The binder, a nanobody (VHH), covers a patch of its target where two helical stretches meet a polar loop: greasy side chains in the middle, with a positive charge and hydrogen-bonding groups around them. The target is an HPr family phosphocarrier protein from Cystobacterineae, a family known for relaying phosphate groups during bacterial sugar uptake. Nothing here was measured in a lab: the structures are modelled, and each effect is called from how a structure prediction model scores the interface.

Target sequence: MSSESAESEFTILNQLGLHARAAAQLVQLANRCKCDVTLKTDSDDSESVNGKSIMGVLMLAAAQGQVLTVSAVGPGAADCVREIGELIANRFGEAQ
Starting binder sequence: QVQLQESGGGLVQAGGSLRLSCAASGRTSSIVEMGWFRQAPGKEREFVATILGDDDSTYYTDSVKGRFTISRDNAKNTVYLQMNSLKPDDTAVYYCAAVLEYYDSDGNLDFEQYWGQGTQVTVSS

Here is the predicted structure of the unmutated complex.
Amino acid sequence: MSSESAESEFTILNQLGLHARAAAQLVQLANRCKCDVTLKTDSDDSESVNGKSIMGVLMLAAAQGQVLTVSAVGPGAADCVREIGELIANRFGEAQ
Amino acid sequence: QVQLQESGGGLVQAGGSLRLSCAASGRTSSIVEMGWFRQAPGKEREFVATILGDDDSTYYTDSVKGRFTISRDNAKNTVYLQMNSLKPDDTAVYYCAAVLEYYDSDGNLDFEQYWGQGTQVTVSS
Repeated sequence: MSSESAESEFTILNQLGLHARAAAQLVQLANRCKCDVTLKTDSDDSESVNGKSIMGVLMLAAAQGQVLTVSAVGPGAADCVREIGELIANRFGEAQ
Repeated sequence: QVQLQESGGGLVQAGGSLRLSCAASGRTSSIVEMGWFRQAPGKEREFVATILGDDDSTYYTDSVKGRFTISRDNAKNTVYLQMNSLKPDDTAVYYCAAVLEYYDSDGNLDFEQYWGQGTQVTVSS
């Protein structure tokens, strides 16, 4: 059993936030990771969602300026969190 | 391109059980995730449970963990939601949802979400 874990917070930068296209990119990246991936936002009592689930990620409805906590447990957890952070920092490839 | 048919809703006493079913038809080979949402009167639709198509991994919202179980018939595109220890707060219209994958004209992977008509679950005290 891997003991690797990682967690970081990233601010949503793109104007449309975690909408369908951005969510697809995040889920594709998370599914390439061997680790478990969970996400939650800083709003309300939001519950954690499975980062590998499209339904879960869309449910977050994370908007521009919200903080997304990305947690991973298992093989490659640190790399997975870093890569997700890079995707967020790059605005999911969107011009805005 | 996919139709979803829910069944199994109804009226039940608190503490009771119900089993919901959702059968998918159409282009079911593209389904990568199926799950359940619910909407109570005056509230927004909320996530309940999902099952991933490739490894049957499941995920539940916290309020139903330990009481609800999602499962799937591997040979068919039918998902079930076993709801035990029902509470009045579980009263809602339950919607089946499916996520289909496709490649757009640029070759990028994308997803489309489909919804069923909903089935009413009413839990009386």

On the target, the helices offer Ala20, Arg21, Ala24, Gln28, Ile54, Met55, Gly56, Leu58 and Met59, and the loops offer Glu47 to Asn50, Lys52 and Ser53. The starting binder meets them with all three CDRs and a few framework residues. It is the first reference, and a mutant replaces it only if predicted to do better.

Problem: Would you expect Y59L+F111W, one edit in CDR2 and one in CDR3, to destabilise the binder–target complex?
Solution: Yes, the complex is predicted to be destabilised, and the reference stays. Binder Tyr59 hydrogen-bonds to the backbone of the target's Ser48 and Val49 and packs against Val49 and Asn50, while Phe111 packs on Ala24 and Ile54. The model finds no reliable placement for the mutant. Leucine cannot make tyrosine's side-chain hydrogen bonds, a possible factor, but the two edits are not separated.

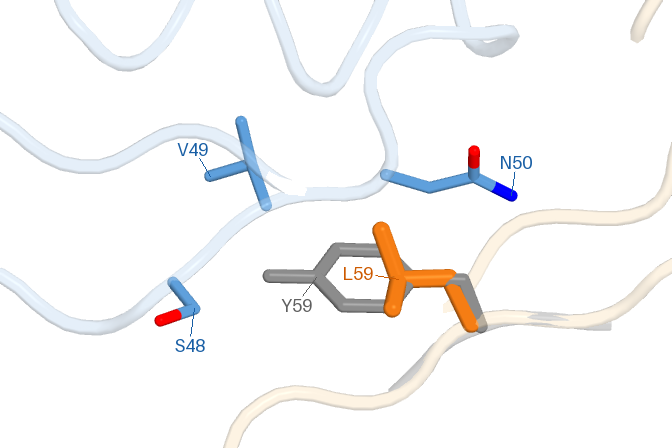
Y59L laid onto the earlier design's pose, with the old side chain in gray, the new one in orange and the target's Ser48, Val49 and Asn50 in blue. Only one of the repeated predictions is pictured each time, with dashes for its possible hydrogen bonds; only those that persist from model to model count as bonds in the text.

Problem: Would Y59A, which trims the same CDR2 residue to a methyl group, disrupt binding to the target?
Solution: No, predicted binding looks undisturbed, though the reference is kept. The hydrogen bonds to Ser48 and Val49 vanish, and Ala59 only grazes the target's Asn50. So tyrosine's contacts here seem to count for little in the prediction, perhaps because they lie on a polar loop; the contacts alone do not settle it.

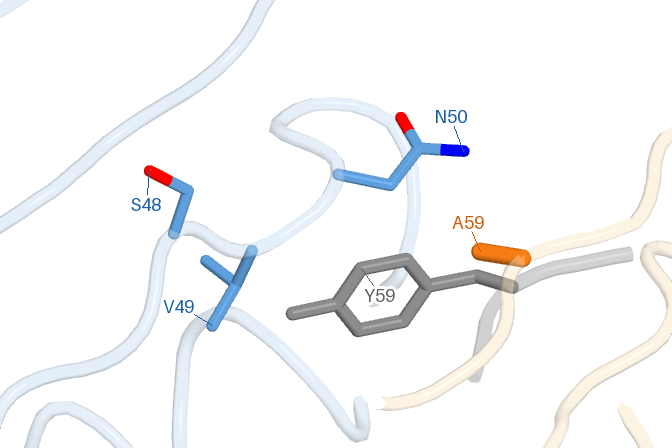
Y59A beside the target's Ser48, Val49 and Asn50.

Problem: How does the E33K+Q113E mutant, with edits in CDR1 and CDR3, compare with the reference in its affinity for the target?
Solution: It is predicted to fall short, so the reference stands. Binder Glu33 hydrogen-bonds to the target's Ser53 and to the backbone of Ile54 and Met55, and also packs on Ser53 and Met55. Gln113 has only light contact with Met55 and Leu58. The mutant's contacts cannot be read with confidence. Reversing the charge at 33 probably forfeits some of that bonding, but the edit at 113 may contribute.

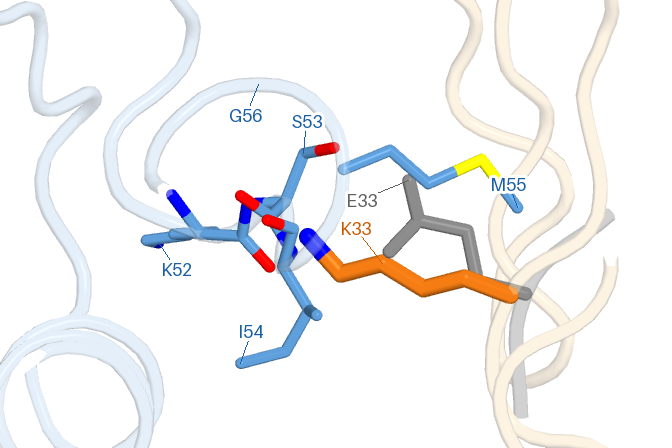
E33K laid onto the earlier design's pose, near the target's Lys52, Ser53, Ile54, Met55 and Gly56.

Problem: Would you expect G35V, a small-to-branched edit in CDR1, to destabilise the complex?
Solution: Yes, the predicted loss is large, and the reference is unchanged. Binder Gly35 just touches the target's Met55, so little direct contact is at stake. With valine the model no longer settles on a dependable pose. The likeliest reading is that there is no room for the extra bulk.

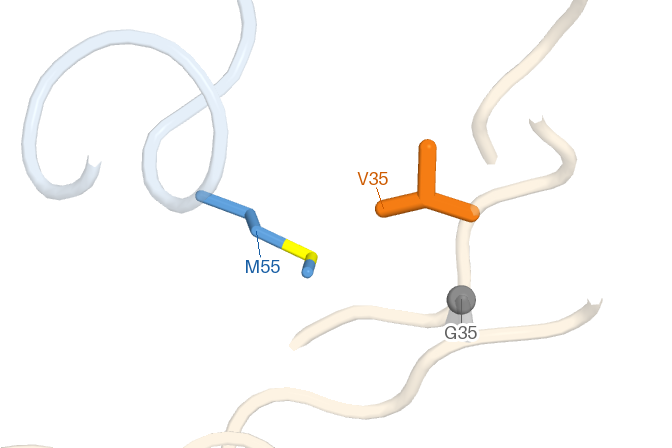
G35V beside the target's Met55.

Problem: Would A98L+V99A, which moves bulk from one CDR3 residue to its neighbour, disrupt binding?
Solution: No, the mutant is predicted to bind about as well as the reference, which is retained. Ala99 still packs on the target's Met55 but loses Val99's contact with Ile54, and Leu98 touches Met55 as lightly as Ala98 did. The salt bridge from binder Asp104 to the target's Arg21 also disappears. Why these losses cost nothing is not clear from the contacts.

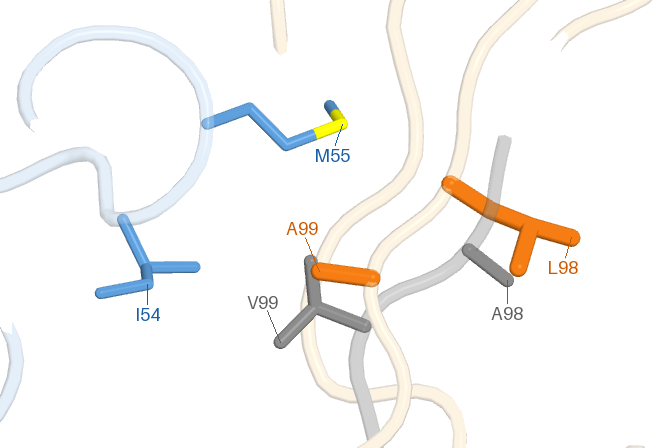
V99A and A98L beside the target's Ile54 and Met55.

Problem: How does the Y59K mutant, with a charged side chain in CDR2, compare with the reference in affinity?
Solution: It is predicted to fall short, and the reference remains. Tyr59's hydrogen bonds to the backbone of Ser48 and Val49, and its packing on Val49 and Asn50, give way to an arrangement the model cannot pin down. Since alanine was tolerated here, lost contacts are not the whole story; a charged chain beside the target's nonpolar Val49 may be actively unfavourable.

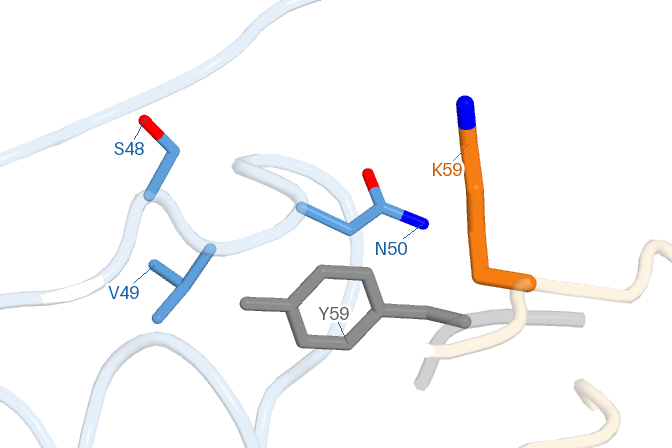
Y59K beside the target's Ser48, Val49 and Asn50.

Problem: Would you expect Y59W+V99I, which enlarges one side chain in CDR2 and one in CDR3, to destabilise the complex?
Solution: No, the complex is predicted to be stabilised, and this mutant becomes the new reference. Trp59 keeps the packing on the target's Val49 and Asn50, though without tyrosine's hydrogen bonds, and Ile99 still packs on Ile54 and Met55. Larger nonpolar surface is a plausible reason, but the gain belongs to the pair.

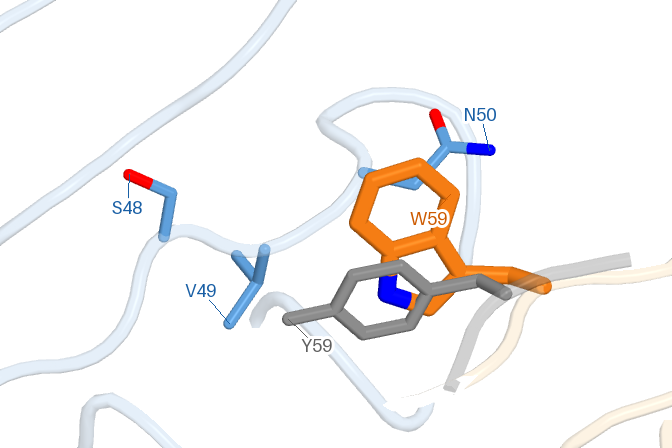
Y59W beside the target's Ser48, Val49 and Asn50.

Problem: Would T50L+D110E, in CDR2 and CDR3, disrupt binding?
Solution: Yes, binding is predicted to be weaker, and the reference is not replaced. Both original residues have slight contacts: binder Thr50 with the target's Ser53 and Met55, Asp110 with Ala20 and Arg21. The mutant has no trustworthy pose, so the contacts do not explain the drop. Either longer side chain might fit poorly.

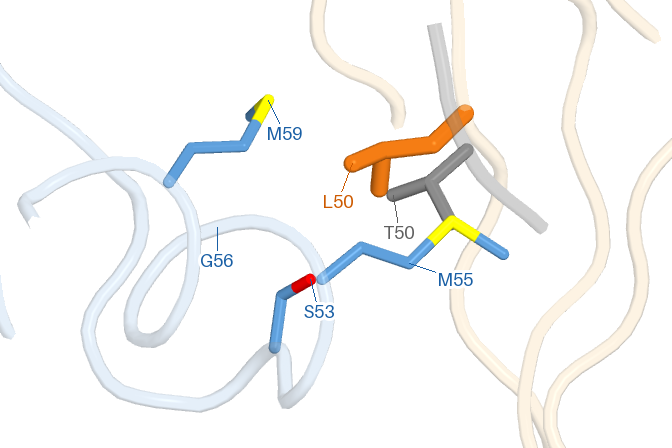
T50L beside the target's Ser53, Met55, Gly56 and Met59.

Problem: How does the E33A mutant, which cuts the CDR1 glutamate short, compare with the reference in affinity?
Solution: It is predicted to fall far short, so the reference holds. Glu33 hydrogen-bonds to the target's Ser53 and to the backbone of Ile54 and Met55, and packs on those last two residues. Alanine's side chain can form no hydrogen bonds, which probably explains much of the loss. This is a single edit, so the effect belongs to position 33.

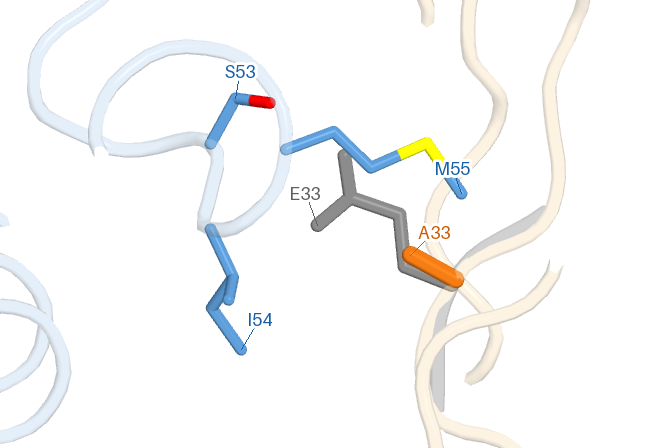
E33A laid onto the earlier design's pose, near the target's Ser53, Ile54 and Met55.

Problem: Would you expect L109Y, an aliphatic-to-aromatic edit in CDR3, to destabilise the complex?
Solution: No, the complex is predicted to be more stable, and L109Y joins the reference. Leu109 has only glancing contact with the target's Arg21 and Gln28, whereas Tyr109 packs on Ala24 and Gln28. Next door, binder Asp110 gains a salt bridge with Arg21, while Asn108 loses its packing there. Tyrosine's larger, partly polar ring probably suits this mixed surface better.

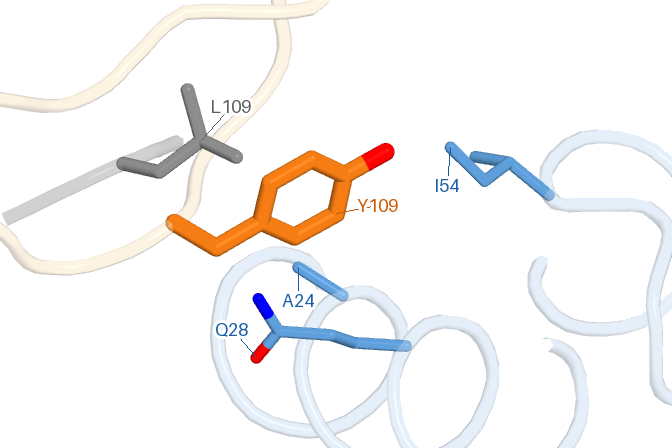
L109Y beside the target's Ala24, Gln28 and Ile54.

Problem: Would A98P+Y109D, both in CDR3, disrupt binding?
Solution: Yes, severely, by prediction, and the reference stays in place. Tyr109 packs on the target's Ala24 and Gln28; Ala98 just brushes Met55. The mutant's pose is too uncertain to interpret. Aspartate lacks the aromatic ring, and proline can restrict the loop's backbone, so either edit could be responsible.

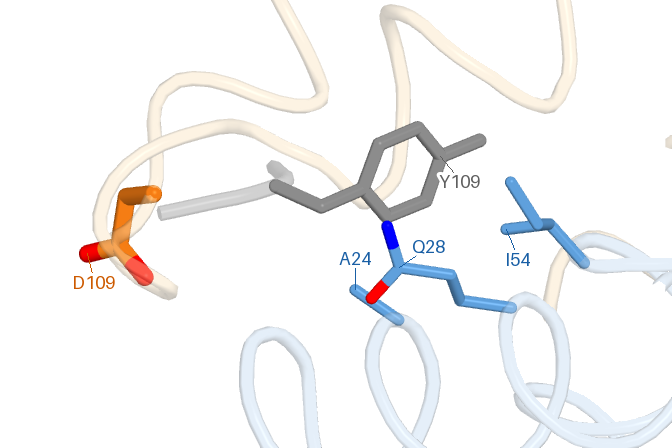
Y109D laid onto the earlier design's pose, near the target's Ala24, Gln28 and Ile54.

Problem: How does the E33M+F111K mutant, altered in CDR1 and CDR3, compare with the reference in affinity?
Solution: It is predicted to be far weaker, and the reference is kept. Glu33's hydrogen bonds to Ser53 and the backbone of Ile54 and Met55 are at risk, as is Phe111's packing on the target's Ala20, Ala24, Ile54 and Leu58. No clear pose emerges. Methionine cannot replace glutamate's charge, and lysine is a poor match for a nonpolar pocket; their shares are unknown.

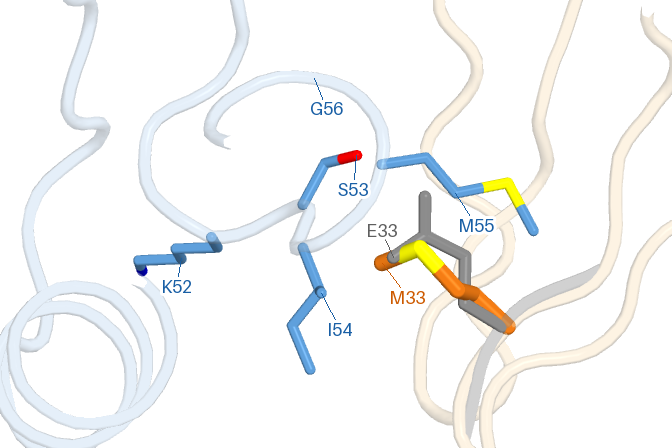
E33M laid onto the earlier design's pose, near the target's Lys52, Ser53, Ile54, Met55 and Gly56.

Problem: Would you expect E33Y, an aromatic edit in CDR1, to destabilise the complex?
Solution: Yes, strongly, according to the prediction, and the reference is unchanged. The model gives no firm position for Tyr33 in place of the glutamate that bonds to the target's Ser53, Ile54 and Met55. Tyrosine can hydrogen-bond, so that ability alone seems insufficient; its size or lack of negative charge may be the trouble.

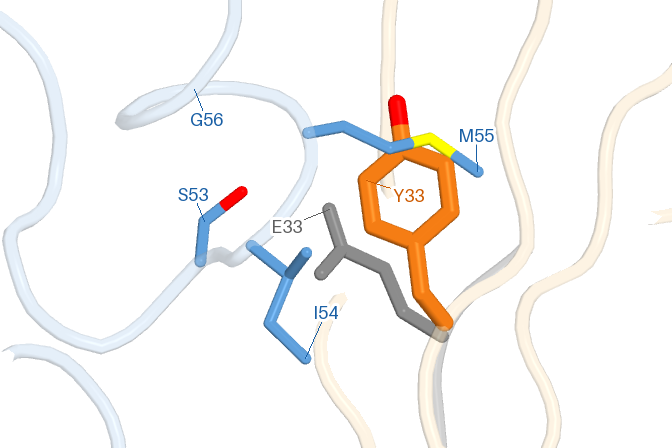
E33Y laid onto the earlier design's pose, near the target's Ser53, Ile54, Met55 and Gly56.

Problem: Would E33F+A97F, which places phenylalanines in CDR1 and CDR3, disrupt binding?
Solution: No, predicted binding is about level with the reference, which is carried on. The binder sits differently, however. Phe33 now packs on the target's Ala20, Ile54 and Leu58, and Phe97 packs on Met55, where Ala97 made only slight contact. Nonpolar packing may compensate for glutamate's lost hydrogen bonds, but only in this altered pose and with both edits present.

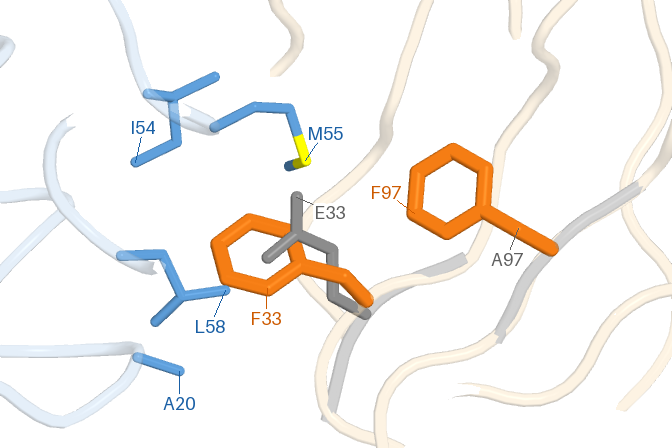
E33F and A97F, with the old binder laid onto the new pose, near the target's Ala20, Ile54, Met55 and Leu58.

Problem: How does the E33R mutant, with its CDR1 charge reversed, compare with the reference in affinity?
Solution: It is predicted to fall far short, and the reference survives. Glu33's bonds to Ser53 and to the backbone of Ile54 and Met55 have no visible replacement, as the mutant's pose is unresolved. A long, positive side chain probably cannot stand in for a shorter, negative one here.

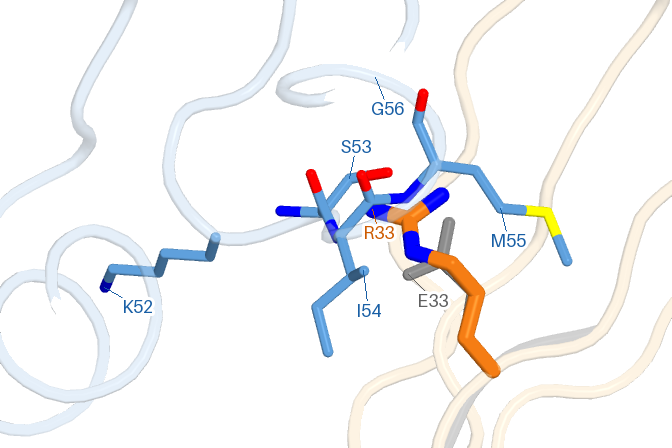
E33R laid onto the earlier design's pose, near the target's Lys52, Ser53, Ile54, Met55 and Gly56.

Problem: Would you expect A98G, a minimal trim in CDR3, to destabilise the complex?
Solution: No, predicted stability stays about the same, and the reference is not updated. Ala98 and Gly98 both make only marginal contact with the target's Met55. Removing one methyl group from such a lightly used position probably changes little.

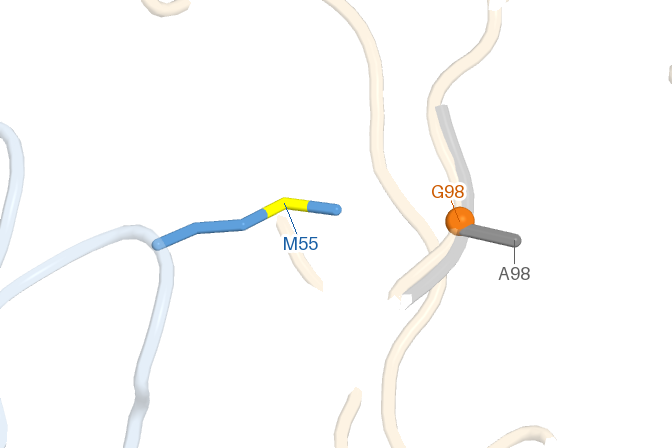
A98G beside the target's Met55.

Problem: Would G53L+Q113M, adding nonpolar side chains in CDR2 and CDR3, disrupt binding?
Solution: No, it is predicted to enhance binding, and the mutant becomes the reference. Met113 packs on the target's Met55, which Gln113 only skimmed. Leu53, like Gly53, has no steady target contact. Elsewhere, binder Thr50 now packs on Met55, and Trp59 packs on Met59 but no longer on Asn50. Matching nonpolar surfaces may favour Met113, though G53L's share is untested.

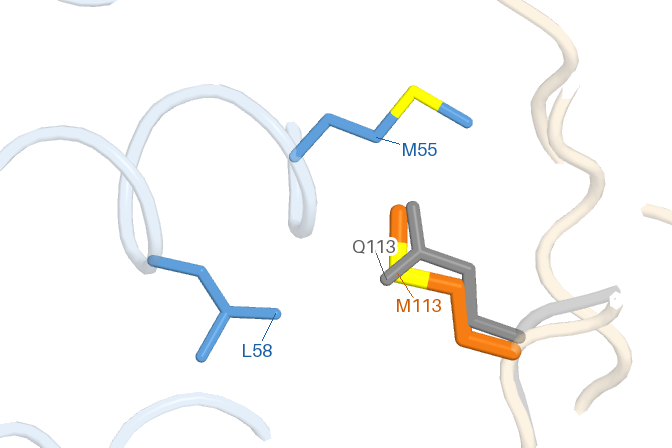
Q113M beside the target's Met55 and Leu58.

Problem: How does the Y109I+F111Y mutant, with two CDR3 edits, compare with the reference in affinity?
Solution: It is predicted to be weaker, so the reference stays. Ile109 barely reaches the target's Gln28 and loses Ala24, while Tyr111 keeps Ala24 and Ile54 but gives up Ala20 and Leu58. Trp59 also loses its hydrogen bond to the backbone of Ser48 and its packing on Met59, regaining Asn50. Reduced packing is a reasonable explanation, shared between the edits.

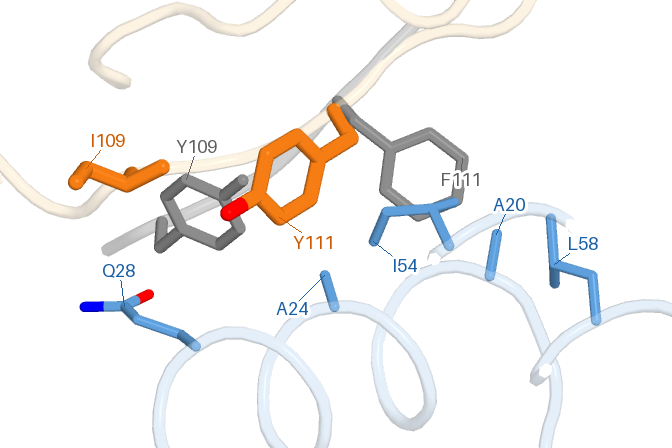
F111Y and Y109I beside the target's Ala20, Ala24, Gln28, Ile54 and Leu58.

Problem: Would you expect W59Y+F111D, in CDR2 and CDR3, to destabilise the complex?
Solution: Yes, by a wide margin in the prediction, and the reference is retained. Trp59 hydrogen-bonds to the backbone of the target's Ser48 and packs on Ser48, Val49, Gly56 and Met59; Phe111 packs on Ala20, Ala24, Ile54 and Leu58. The mutant's pose is not dependable. Aspartate's charge is probably unwelcome in that nonpolar setting, but the edits remain unseparated.

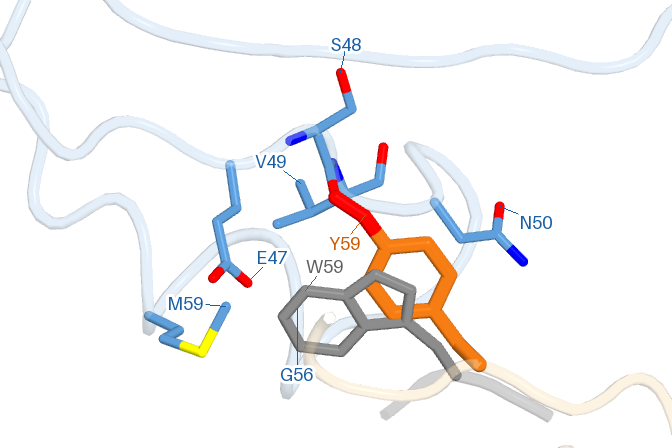
W59Y beside the target's Glu47, Ser48, Val49, Asn50, Gly56 and Met59.

The best design overall is therefore the start plus G53L+Y59W+V99I+L109Y+Q113M. It is predicted to be far better than the start, with moderate confidence in its interface.

Best binder sequence: QVQLQESGGGLVQAGGSLRLSCAASGRTSSIVEMGWFRQAPGKEREFVATILLDDDSTWYTDSVKGRFTISRDNAKNTVYLQMNSLKPDDTAVYYCAAILEYYDSDGNYDFEMYWGQGTQVTVSS

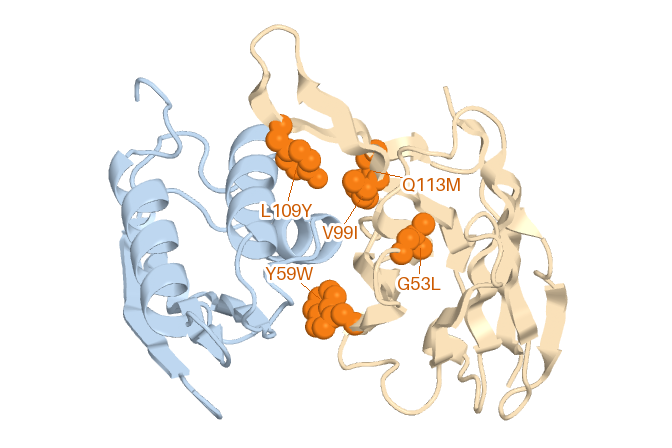
The whole final complex, with the target in pale blue, the binder in pale orange and the side chains that differ from the start shown as orange spheres.

What does this target want from a binder? The predictions favor glutamate at 33, facing Ser53 and the backbone of Ile54 and Met55. Alanine, tyrosine and arginine each fail there alone; phenylalanine holds level only alongside A97F, in another pose. They favor keeping glycine at 35, where valine fails.

Around the target's nonpolar patch, they favor phenylalanine at 111, though every alternative was tried with a second edit, and tyrosine at 109, the clearest single gain. Isoleucine at 99 and methionine at 113 fit the same pattern, but their gains came in pairs. At 59, tryptophan is in the best design, alanine matches tyrosine, and lysine is worse. Position 98 tolerates glycine. Asp104 and Asp110 both pair with the target's Arg21 in the best model, although losing the Asp104 bridge once carried no predicted penalty.

What to avoid, on these predictions, is a positive charge at 33 or 59 and added bulk at 35. Charged side chains at 109 or 111 also look risky, with the doubt that comes from paired edits.